Mutating a minibinder against a MarR family regulator

The target was a MarR family transcriptional regulator from a Myxococcales bacterium. Its site was built mostly from helices, with a few loop residues, and mixed hydrophobic patches with polar side chains and exposed backbone. All structures and binding outcomes described here were computed, not measured.

The target sequence: MRQLPPGTRTDVDARRAQVDLFLALGRIQAVVQRRTAELFEAEGLGQITPAQSNVLMVVFQARRPITAREIARTLGVAEPTVSRFIKALERDGWVRRAPDPGDKRARLIEATAKARAALPRFIHMANLLMDQAFGGLEPAGMRGLCEGVSRIVANLSPDEG

The starting binder, 63 residues long: SEEKRREIEEAFKFLNEAQTRLAKIVREYAKKHGLSLDDVDEKIAAATFALRLMLYQLLRASS

The two are predicted to dock like this:
Amino acid sequence: MRQLPPGTRTDVDARRAQVDLFLALGRIQAVVQRRTAELFEAEGLGQITPAQSNVLMVVFQARRPITAREIARTLGVAEPTVSRFIKALERDGWVRRAPDPGDKRARLIEATAKARAALPRFIHMANLLMDQAFGGLEPAGMRGLCEGVSRIVANLSPDEG
Amino acid sequence: SEEKRREIEEAFKFLNEAQTRLAKIVREYAKKHGLSLDDVDEKIAAATFALRLMLYQLLRASS
């Protein structure tokens, strides 16, 4: 007759919780993407997609006008895909193209005044998402979550400072 | 402050590196299994929008 050691039940409960956490962390990104799309629709921005909006954010984050190739590299997607997003953004007045003074064959992507005026609305949607995602999470619970995730990352990345 | 701004800019670099590593894995899987790369790239391009917007907001507040 096989007997479980006294500490085995405790180890199984802890292992189950660890597995559950990793599965939950894997689901967070999918839920965030779905909720972001829903918020765009609810806020009347359904004509600009989350992917197009992220292209626009890359343009905002850049301290200089940038090329479609740079945006594609930043997002890890094909340059033709980014070019389609930029064309849609340009058509709707979110970005404009300008000649590169250092390379007349290249085009630099810049945010328009319309895009800069809309930034507070994008920030509002991000805040709504965060308020919903973290609703009911007390400050101590948030600190514990952050500390736990940071510890796991550090344990799995010993060669990095 | 200048120190806080530098920390936020380093966070952008980390976000971009994570984005491209994730994108590589997902795109290789999609190619292997015959999934639409256009659909996959749409999802990849959207993946970091909320985080990028929040980092940008923090950068503006540090000005």

The binder's second helix supplied most of the interface, from D38 to R60, while its first helix lay against target Q61 and the stretch from T74 to G76. Each variant was made from the best design so far, called the reference, and compared with it.

1. F49I left predicted binding about the same. The binder's phenylalanine, midway along the second helix, had nestled among target T36, F40, S53, N54, M57 and F122, whereas the smaller isoleucine reached only S53, N54 and M57. The ring's extra reach seemed dispensable, but the reference kept F49.

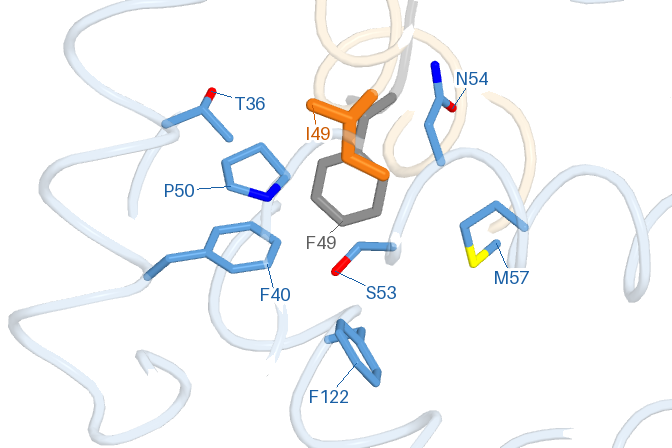
F49I beside target T36, F40, M57 and F122, with the old side chain gray, the new one orange and target residues blue. Dashes in these pictures mark polar contacts in a single prediction; the description keeps to bonds found in a majority of the models.

2. A45W/R52V was predicted to impair binding severely. Binder A45 had fitted against target A51 and F85, while R52 had hydrogen-bonded to target N54 and rested on M57 and V58. The variant could not be placed reliably on the target. Crowding by tryptophan and loss of the arginine's reach were both plausible causes.

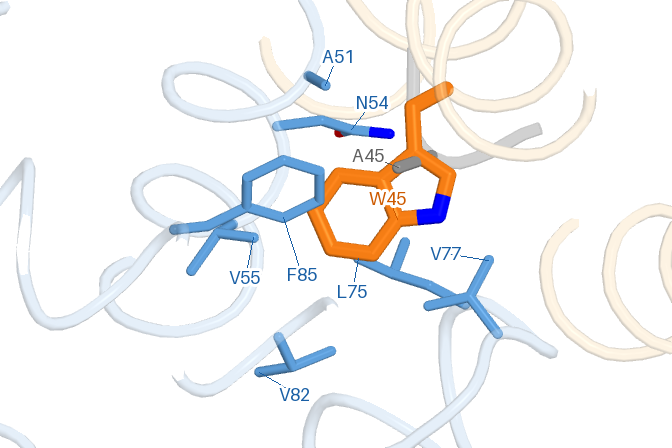
A45W laid onto the earlier pose, near target A51, N54, V77 and F85.

3. With R27S/A47L, the prediction was impaired binding. Binder R27 had grazed the target's G76 to A78 loop, and serine made no lasting contact. Leucine at 47 settled against target Q29, but binder D41 lost its hydrogen bond to the backbone of target A78. A looser hold on that loop may have been the cost, though either mutation could have caused it.

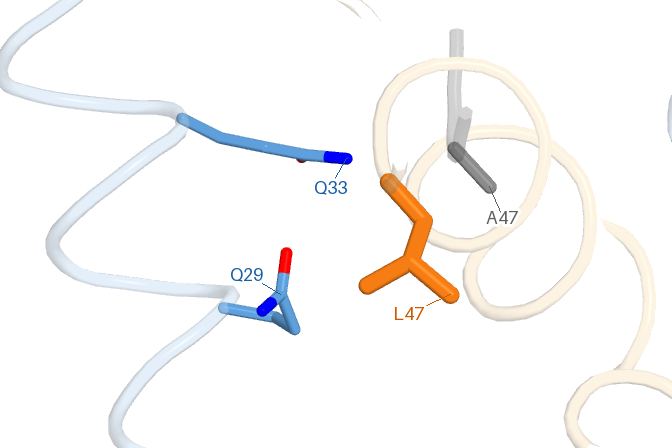
A47L with target Q29 and Q33.

4. A50M was predicted to improve binding, and the variant became the reference. Alanine had only brushed target L129 and M130. Methionine extended from the second helix to target T36, A126 and L129, and binder M54 gained contact with M130. The long, flexible side chain probably filled a largely hydrophobic space that alanine had left open.

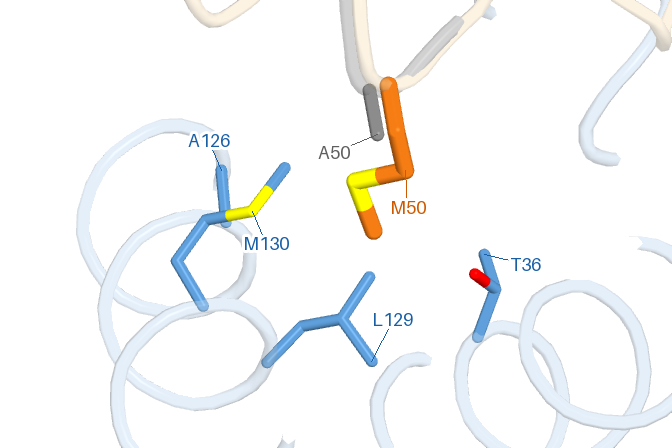
A50M among target T36, A126, L129 and M130.

5. N16E made no appreciable difference to predicted binding and was not kept. On the binder's first helix, asparagine had skimmed target Q61 and T74, while glutamate hydrogen-bonded to Q61 and leaned on T74. The new bond may only have repaid the cost of drawing a charged group away from water.

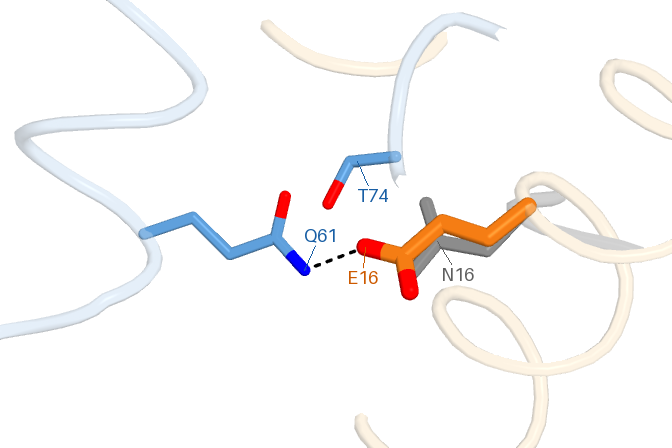
N16E next to target Q61 and T74.

6. R5W was predicted to impair binding. The arginine, early in the binder's first helix, had sat near target R63, and tryptophan made only glancing contact there. Removing one of two neighboring positive charges would ordinarily seem helpful, so the contacts did not explain this result.

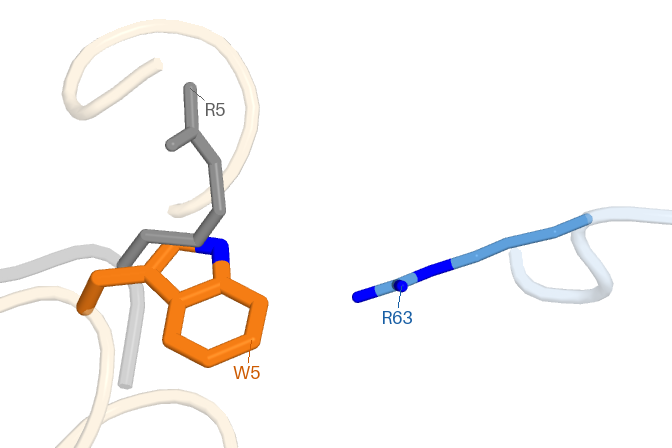
R5W near target R63.

7. R52H impaired predicted binding. In the reference, binder R52 hydrogen-bonded to target N54 and Q61 and lay across M57 and V58. Histidine retained only N54 and M57, although binder N16 gained contact with target T74. Arginine's length apparently let it join two polar partners while its hydrocarbon stem covered the hydrophobic residues between them.

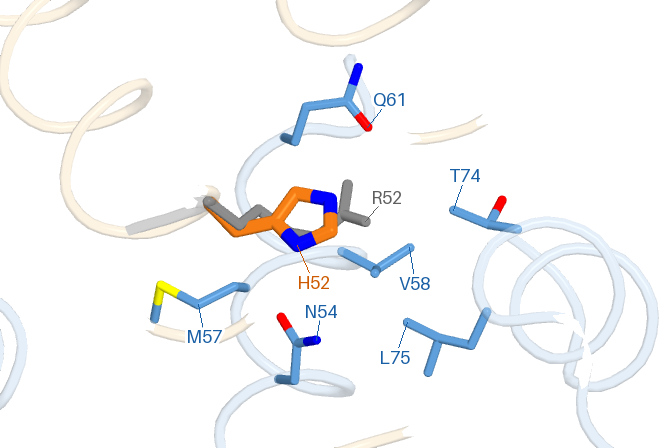
R52H with target N54, M57, V58 and Q61.

8. For E42I/R52E, a large impairment of binding was predicted. Binder E42 had rested on target F85, and R52 had spanned target N54 and Q61, but no dependable arrangement emerged for the variant. Glutamate, shorter and oppositely charged, likely could not stand in for arginine, though the share due to E42I remained unknown.

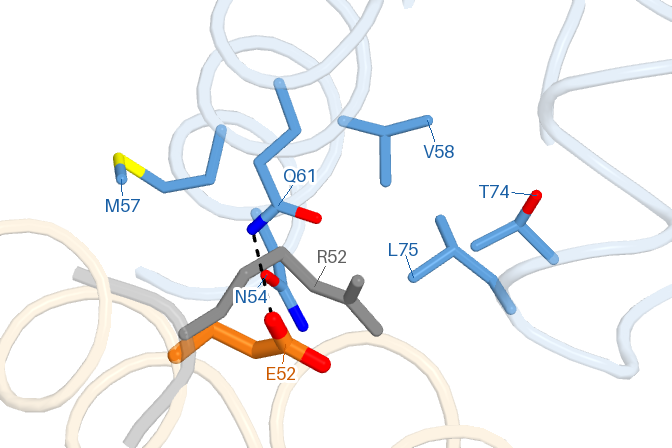
R52E with target N54, M57, V58 and Q61.

9. E42F, on its own, was predicted to impair binding. Near the start of the binder's second helix, phenylalanine preserved the contact with target F85 and added A51. The contacts thus offered no explanation, and more hydrophobic contact did not by itself make a better design.

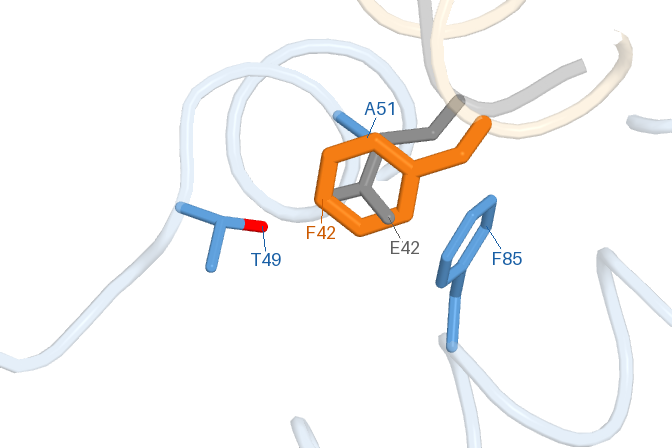
E42F beside target T49, A51 and F85.

10. A45P impaired binding in the prediction. Proline kept alanine's contacts with target A51 and F85 and its backbone hydrogen bond to N54, and added V77. However, binder D41 lost its bond to the target's A78 backbone. Proline, which lacks the amide hydrogen that a helix uses, may have distorted this part of the binder.

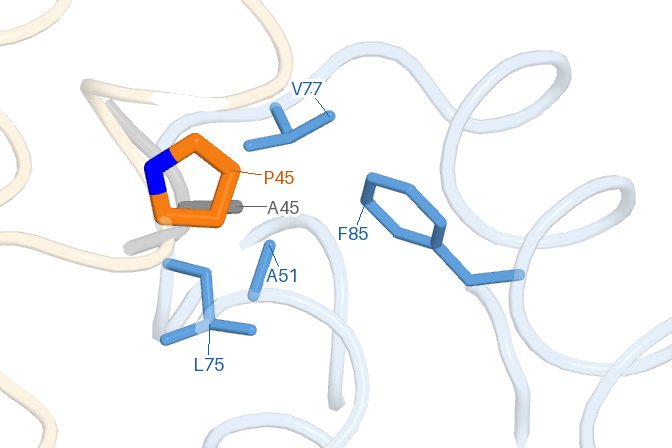
A45P among target A51, L75, V77 and F85.

11. Predicted binding held steady with I44V/M50L, so the reference stood. Valine at binder position 44 still touched target V77, and leucine at 50 kept target A126 and L129 while giving up T36. Both substitutes were hydrophobic, which probably preserved the packing that mattered.

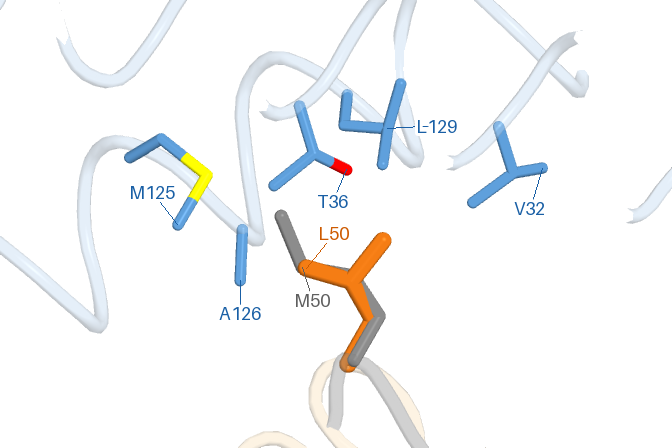
M50L near target T36, M125, A126 and L129.

12. R60L was predicted to improve binding and joined A50M in the reference. At the far end of the binder's second helix, arginine had lain against target L119, whereas leucine only lightly touched L119 and I123. Closer packing therefore did not explain the gain. An uncharged, helix-favoring residue may simply have suited these hydrophobic surroundings.

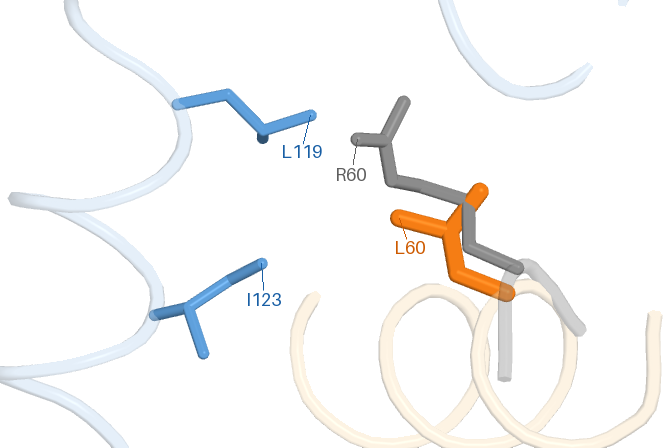
R60L with target L119 and I123.

13. A46S/T48S had little effect on predicted binding and was set aside. Serine at binder position 46 sat against target P50 and A51 as alanine had, and serine at 48 maintained threonine's hydrogen bond to target N54. A small residue at the first position and a hydroxyl at the second appeared sufficient.

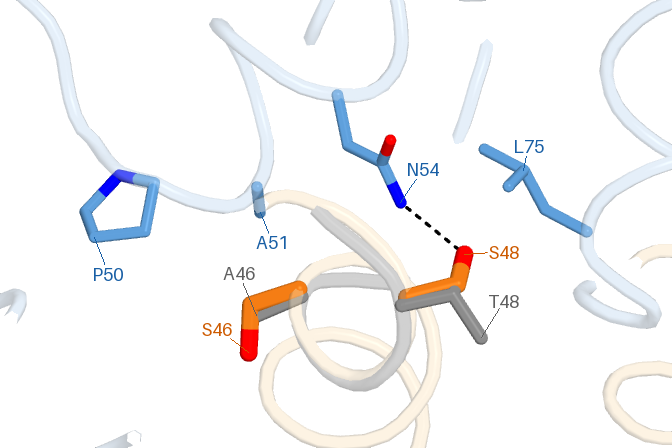
A46S/T48S alongside target P50, A51, N54 and L75.

14. E9D was neutral for predicted binding, and E9 stayed. This glutamate on the binder's first helix had formed a salt bridge with target R63, while the shorter aspartate found no consistent partner. The bridge apparently contributed little, as is common for charge pairs exposed to water.

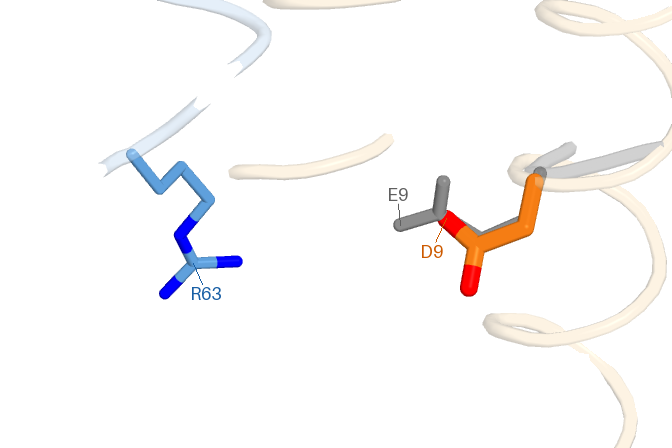
E9D near target R63.

15. Y56L neither improved nor impaired predicted binding noticeably. The binder's tyrosine had covered target M57, F60, Q61 and L119, and leucine touched only F60. As at position 49, a smaller hydrophobic residue seemed able to replace a ring, though the reference retained Y56.

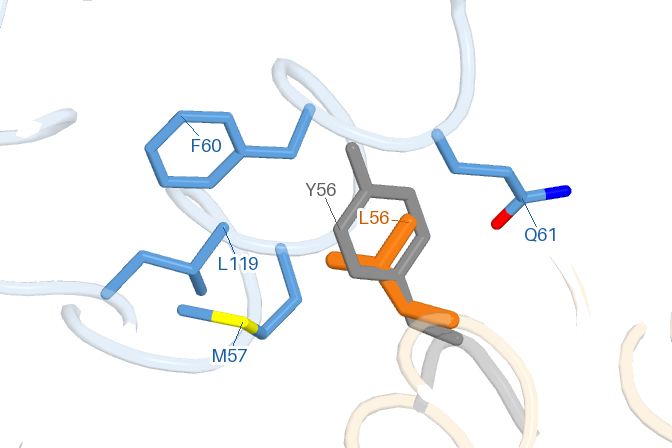
Y56L among target M57, F60, Q61 and L119.

16. N16T/A46I was predicted to impair binding greatly. Threonine at binder position 16 rested on target T74, and isoleucine at 46 added target Q33 to P50 and A51, so lost contacts were not the explanation. The branched isoleucine may have been too bulky where alanine and serine had fitted, but its effect could not be separated from that of N16T.

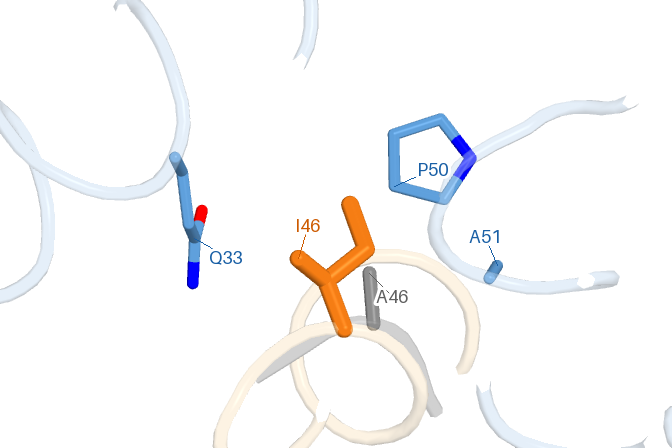
A46I beside target Q33, P50 and A51.

17. D41I/A46F sharply impaired predicted binding. Binder D41 had hydrogen-bonded to target T81 and the A78 backbone; isoleucine could do neither and met F85 instead. Phenylalanine at 46 kept target P50 but traded A51 for V32 and T36. Binder E42 and A45 lost target F85, and I44 lost V77, while binder T20 and R27 gained hydrogen bonds to the target backbone at R73 and G76. The binder seemed to have shifted, through loss of a polar anchor, added bulk or both.

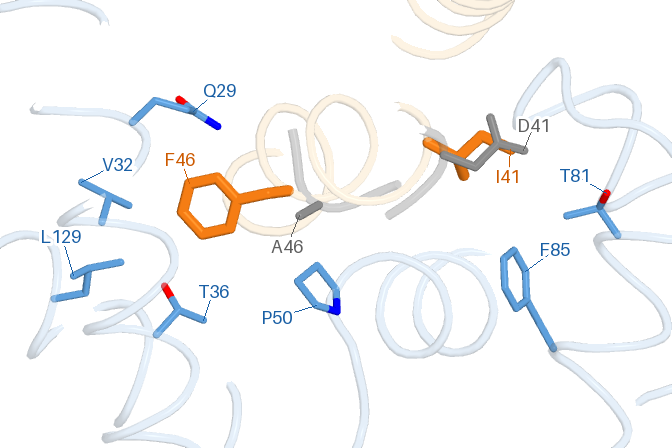
D41I/A46F near target V32, T36, P50, T81 and F85, with the old binder laid onto the new pose.

18. F14E/T48S was predicted to improve binding, and both mutations were carried forward. Binder position 14, on the first helix, had no persistent target contact before or after. Serine at 48 kept the hydrogen bond to target N54, and binder D38 lost its salt bridge to target R84. These contacts did not account for the gain. Glutamate might have suited a position outside the interface better than phenylalanine, but neither mutation was tested alone.

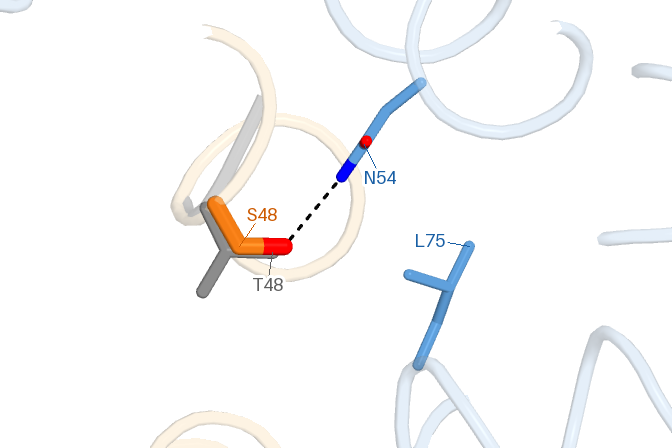
T48S with target N54 and L75.

The best design overall carried F14E/T48S/A50M/R60L and was predicted to bind far better than the starting binder, with a confidently modelled interface.

Its sequence: SEEKRREIEEAFKELNEAQTRLAKIVREYAKKHGLSLDDVDEKIAAASFMLRLMLYQLLLASS

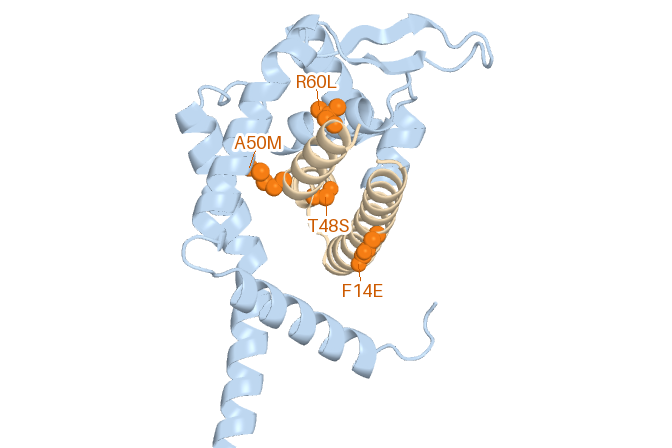
The final complex, with the target pale blue, the binder pale orange and side chains that differ from the start as orange spheres.

The predictions favored a binder whose second helix laid hydrophobic side chains against the target. Binder F49, M50, L53, M54 and Y56 covered the surface around target T36, M57, F60 and L119 to M130. Position 50 did better with methionine than alanine and accepted leucine in a double mutation, positions 49 and 56 tolerated smaller hydrophobic residues, and position 60 preferred leucine to arginine.

Alongside that packing, the favored designs kept a set of polar anchors: binder D41 for target T81 and the A78 backbone, a hydroxyl at binder position 48 for target N54, and the long R52 for target N54 and Q61. They also kept small residues against target A51, with alanine at binder position 45 and alanine or serine at 46.

The predictions argued against shortening R52 and against proline at 45, phenylalanine at 42 or tryptophan at 5. Bulky residues at 45 or 46 and removal of D41 also looked unfavorable, although that evidence came only from paired mutations. Extra contacts alone were a poor guide to predicted binding, and the clearest structural gain came from filling hydrophobic space while leaving the polar anchors in place.